Substitutions in a minibinder against a Rotaria pentatricopeptide repeat protein

The starting design was a 90-residue, four-helix minibinder that lay against its target mainly through helices 1 and 4. The target was a pentatricopeptide repeat-containing protein from Rotaria, or possibly one domain of it. All structures and outcomes here are computed predictions, unverified by experiment.

Target sequence: MSEEALDLFEQMHLNLNNITYSIVFNACAQLANDRAMKIGKQLLDEMPNNYRNDNTVLNSAIHMLMKFGDVQGAERIFNLIKKKDIITYGAMMKGNFY

Starting binder: MSEEEEIKQQKKQFIDIIELLMEVMSDDEGNEEAINYLKQLKKYLKEHNIEKVKKIARPIKAVFRKLIPGADPNMAALMKTVIKFLDKIE

Along binder helix 1, Ile7 rested on target Phe9 and Glu10, Leu20 sat among target Val24, Cys28 and Ile39, and Glu19 formed a salt bridge with target Arg35. On helix 4, Asn74 hydrogen-bonded to target Gln30, while Phe85, Lys88 and Ile89 gathered around target Met12.

The first step, Ile50Tyr + Phe85Tyr, made no real difference to predicted binding. On helix 3, Ile50 had touched target Glu4, Ala5 and Leu8, whereas tyrosine kept only Leu8. The ring at 85 moved from target Met12 to Leu16. The interface apparently absorbed these rearrangements, and the starting design remained the parent, the best design so far and the basis for the next step.

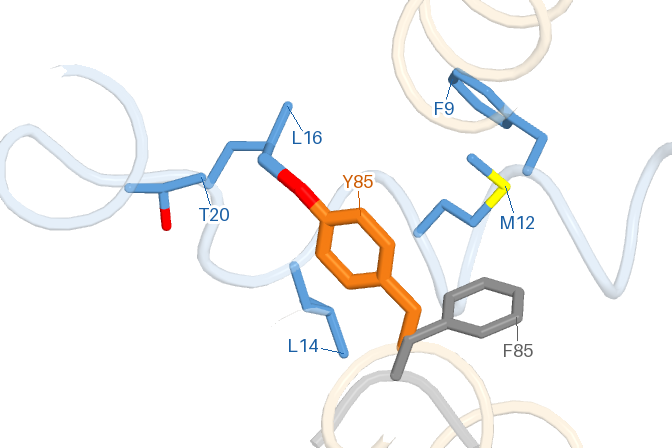
Phe85Tyr near target Met12, Leu14 and Leu16, with the old side chain gray, the new one orange and target residues blue. Only one of the repeated predictions is pictured each time, with dashes for its possible hydrogen bonds; some don't hold up in repeat predictions, and the text doesn't count them.

Leu20Phe, placed in the parent, shifted predicted binding unfavorably. Leucine had fitted against target Val24, Cys28 and Ile39, but the variant could not be placed with confidence. Phenylalanine is also hydrophobic, so the size and shape of its ring were the probable trouble. Leucine stayed.

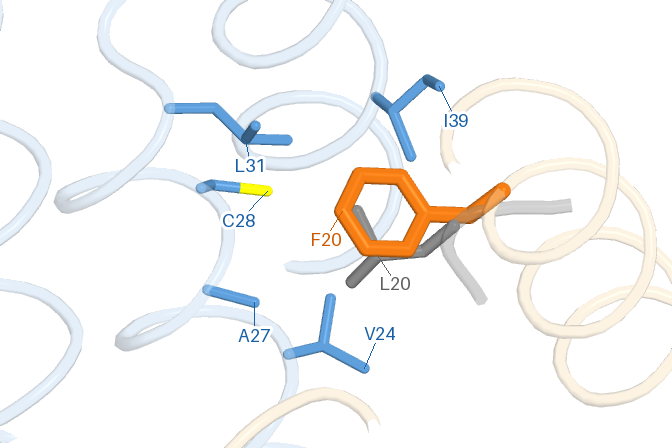
Leu20Phe among target Val24, Cys28, Leu31 and Ile39.

Once Glu4Asp + Ile50Val was made, the modelled interaction was about as strong as before. Binder Glu4 had only grazed target Leu6, and aspartate found no steady partner. Valine kept isoleucine's contacts with target Glu4, Ala5 and Leu8, so a smaller branched side chain seemed sufficient. Neither substitution was kept.

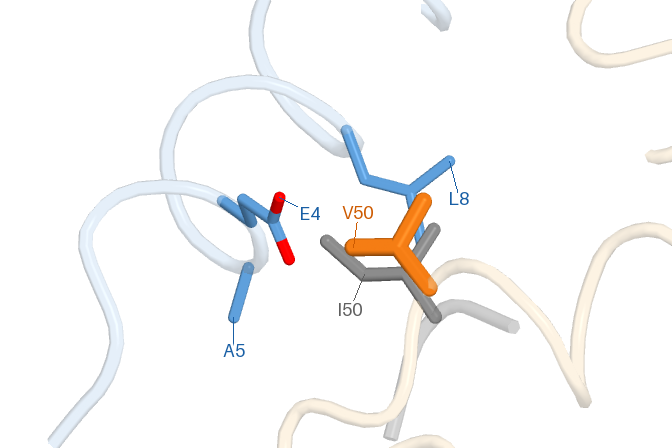
Ile50Val beside target Glu4, Ala5 and Leu8.

Gln9Lys was tried next, and predicted binding rose. On helix 1, glutamine had hydrogen-bonded to target Glu46. Lysine lay against the same residue without that bond or a defined salt bridge, though a positive charge near the carboxylate may have helped. Elsewhere, binder Phe14 gained target Met12, Leu20 gained target Ala36, and Phe85 exchanged target Met12 for Leu16. This became the parent.

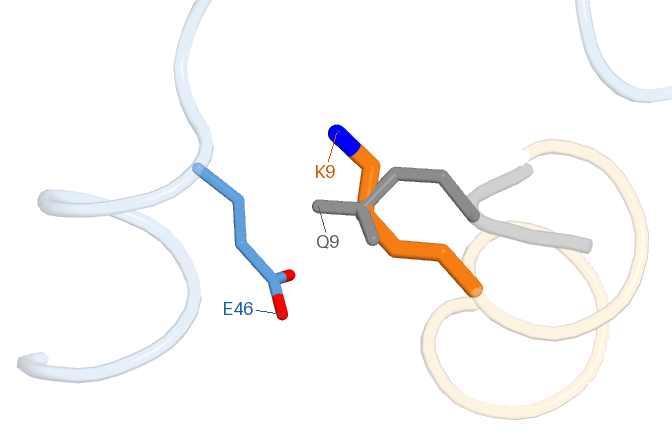
Gln9Lys beside target Glu46.

The verdict on Glu19Leu + Asn74Ser was weaker predicted binding, and the pair was dropped. In this parent Glu19 only brushed target Arg35 and Ile39, as did leucine. Asn74 had packed against target Asn26 and Gln30, and the shorter serine lost both the close packing and the hydrogen bond to Gln30. That looked the likelier cause, although removing a negative charge near Arg35 could also have contributed.

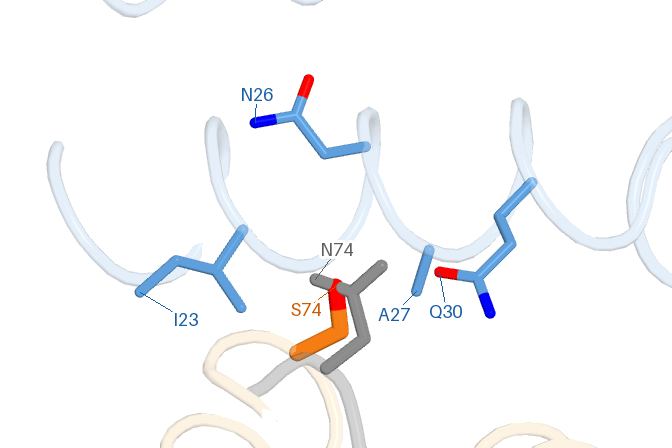
Asn74Ser with target Ile23, Asn26, Ala27 and Gln30.

Introducing Ile17Leu moved computed binding downward. Isoleucine, in the middle of helix 1, had rested on target Val24. Leucine scarcely reached it, and nearby binder Leu20 lost target Ala36. Since the two side chains are isomers, the position of the branch presumably mattered. Isoleucine was retained.

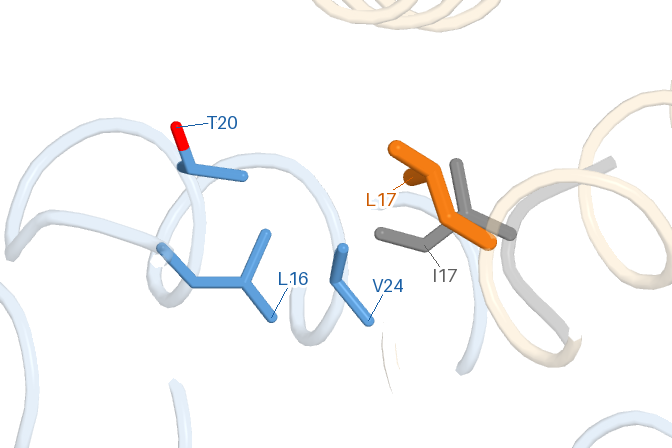
Ile17Leu near target Leu16, Thr20 and Val24.

With Glu3Asp in place, the predicted interaction was essentially preserved. Binder Glu3, at the start of helix 1, sat close to the like charge of target Glu10, and so did aspartate. Shortening the side chain apparently left that repulsion unresolved, and the parent stood.

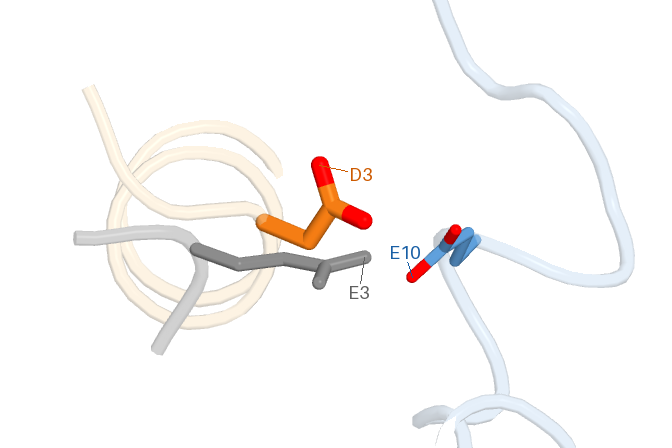
Glu3Asp beside target Glu10.

Leu45Phe + Asn74Gln came next, and modelled binding dropped sharply. Leu45 on helix 2 had contacted target Phe9, and Asn74 had bonded to target Gln30. The variant had no reliable pose and was discarded. Either larger side chain might have crowded its site, but their effects could not be separated.

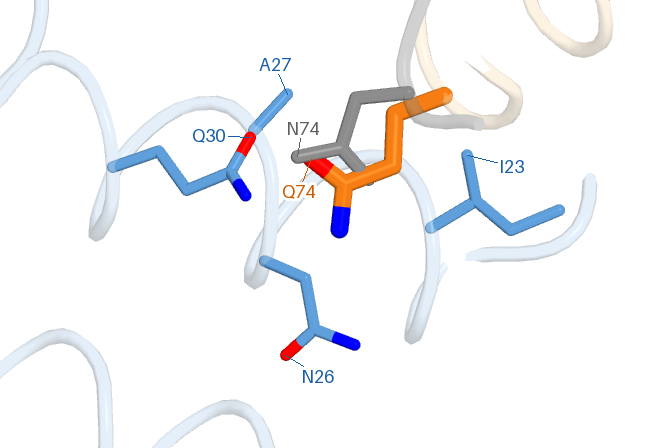
Asn74Gln near target Asn26, Ala27 and Gln30.

For Leu20Glu, the upshot was far weaker predicted binding. The parent's leucine lay against target Cys28 and Ala36, and no dependable placement emerged with glutamate. Burying a carboxylate on this nonpolar patch would cost its hydration with little in return, a plausible reason for the loss. The parent was unchanged.

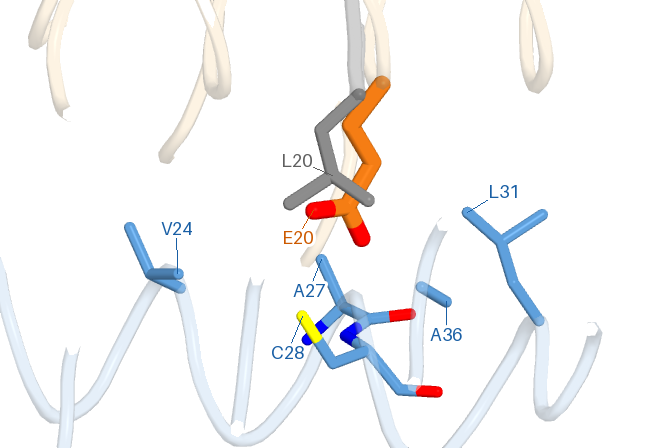
Leu20Glu laid onto the parent's pose, with target Val24, Cys28, Leu31 and Ala36.

Ile7Met + Phe14Tyr, both on helix 1, shifted expected binding unfavorably and was not kept. Methionine held on to target Leu6 and Phe9 but lost Glu10, while tyrosine touched target Met12 as phenylalanine had. Binder Leu45 also came away from target Phe9, and helix 4 contacts were reshuffled. Looser packing around Phe9 may have been responsible, though neither substitution was tested alone.

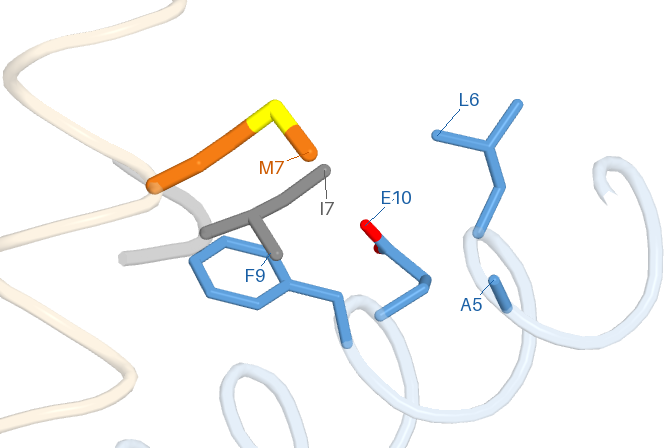
Ile7Met with target Ala5, Leu6, Phe9 and Glu10.

Once Glu23Tyr was made, the computed interaction was severely undermined. This helix 1 glutamate had packed against target Leu31, hydrogen-bonded to Asn33 and formed a salt bridge with Arg35. The tyrosine variant gave no trustworthy pose, probably because a bulky neutral ring could not replace those polar interactions. Glutamate stayed.

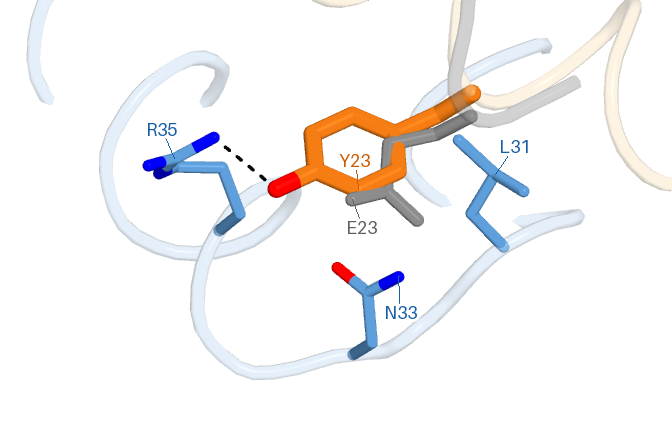
Glu23Tyr beside target Leu31, Asn33 and Arg35.

The next step tried Val24Leu on the binder, and predicted binding increased. Valine, toward the end of helix 1, had reached only target Leu31, whereas leucine also lay against Gln30. The extra carbon seemed to extend the packing along that target helix. This became the parent, carrying Lys9 and Leu24.

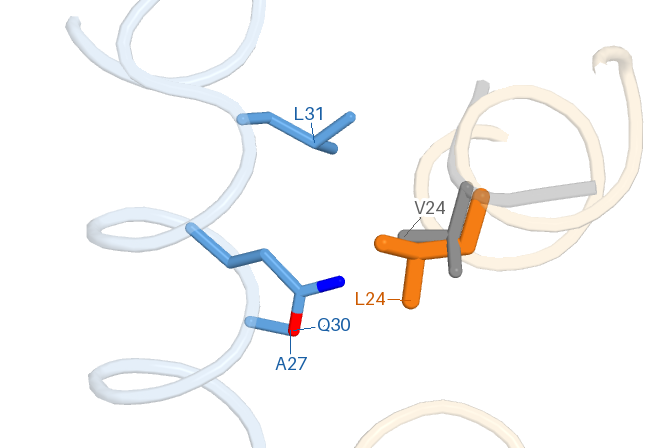
Val24Leu near target Ala27, Gln30 and Leu31.

The result for Glu3Arg + Leu20Ile was much stronger predicted binding. Where binder Glu3 had faced a like charge, arginine formed salt bridges with target Glu3, Asp7 and Glu10 and leaned on Leu6. Ile20 kept leucine's contacts with target Cys28, Leu31, Ala36 and Ile39. Binder Glu4, Ile17 and His48 also gained packing against target Leu6, Leu16 and Phe9, respectively. Charge reversal offered the more obvious explanation, but no variant isolated it. Both substitutions entered the parent.

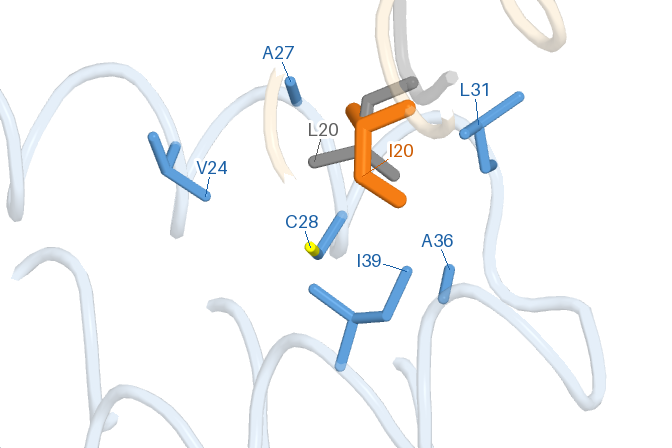
Leu20Ile among target Cys28, Leu31, Ala36 and Ile39.

Placed in that parent, Lys88Gln lowered modelled binding and was set aside. Glutamine still touched target Met12 and His13 but lost the backbone hydrogen bond with Gln11. On helix 1, Arg3 lost target Glu3 and Leu6, and binder Glu4 lost its hydrogen bond to the backbone of target Met1. Such scattered changes suggested a small shift in how the binder sat.

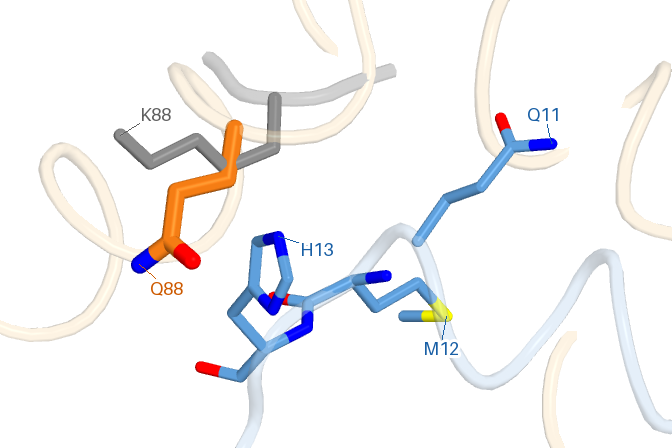
Lys88Gln with target Gln11, Met12 and His13.

With Asn74Asp, the predicted interaction was greatly weakened, so asparagine stayed. Aspartate kept target Asn26 but lost Ala27 and the hydrogen bond to Gln30, and the same Arg3 and Glu4 contacts disappeared as in the preceding step. Because the shape barely changed, this pointed to a need for the neutral, hydrogen-donating amide.

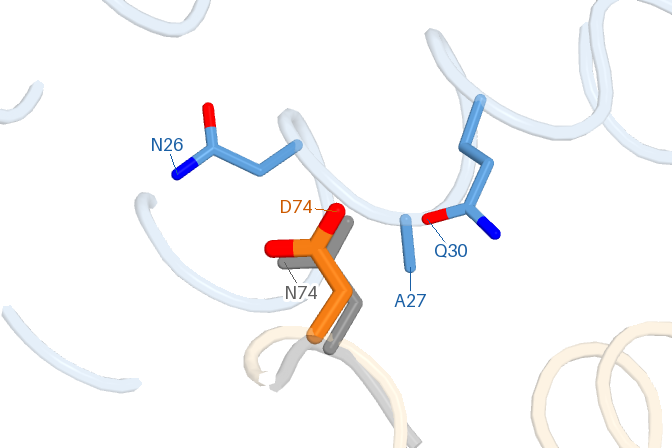
Asn74Asp beside target Asn26, Ala27 and Gln30.

Thr81Gln was tried on helix 4, and computed binding fell. Threonine had only skimmed target Thr20 and Ile23, while glutamine packed against both and hydrogen-bonded to Thr20. However, binder Arg3, His48 and Ile89 lost packing against target Glu10, Phe9 and Gln11, respectively. The longer side chain may have gained locally at the expense of the wider fit, and it was not kept.

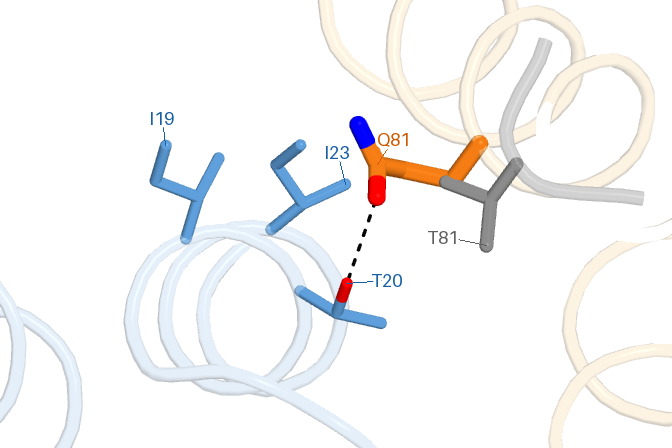
Thr81Gln near target Ile19, Thr20 and Ile23.

The best design overall was therefore Glu3Arg + Gln9Lys + Leu20Ile + Val24Leu, with a confidently modelled interface and far better predicted binding than the start.

Final binder: MSREEEIKKQKKQFIDIIEILMELMSDDEGNEEAINYLKQLKKYLKEHNIEKVKKIARPIKAVFRKLIPGADPNMAALMKTVIKFLDKIE

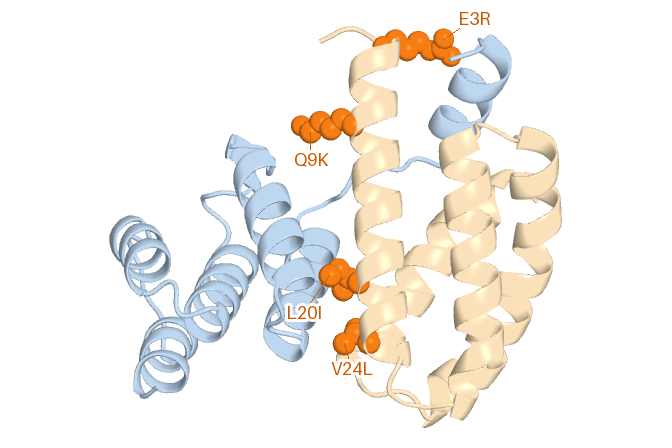
The final complex, with the target pale blue, the binder pale orange and side chains that differ from the start as orange spheres.

Taken together, the predictions favored a helix 1 with an aliphatic center and complementary charges on either side. That meant Arg3 facing target Glu3, Asp7 and Glu10, Lys9 near target Glu46, and Glu23 engaging target Asn33 and Arg35. For packing, they favored isoleucine at binder position 17, isoleucine or leucine at 20, and leucine at 24. On helix 4 they preferred Asn74 for its bond to target Gln30, the compact Thr81, and Lys88 beside target Gln11 to His13, while binder positions 50 and 85 appeared more forgiving. They argued against a ring or an acid at 20, tyrosine at 23, an acid at 74, and gaining a local hydrogen bond at the cost of packing elsewhere.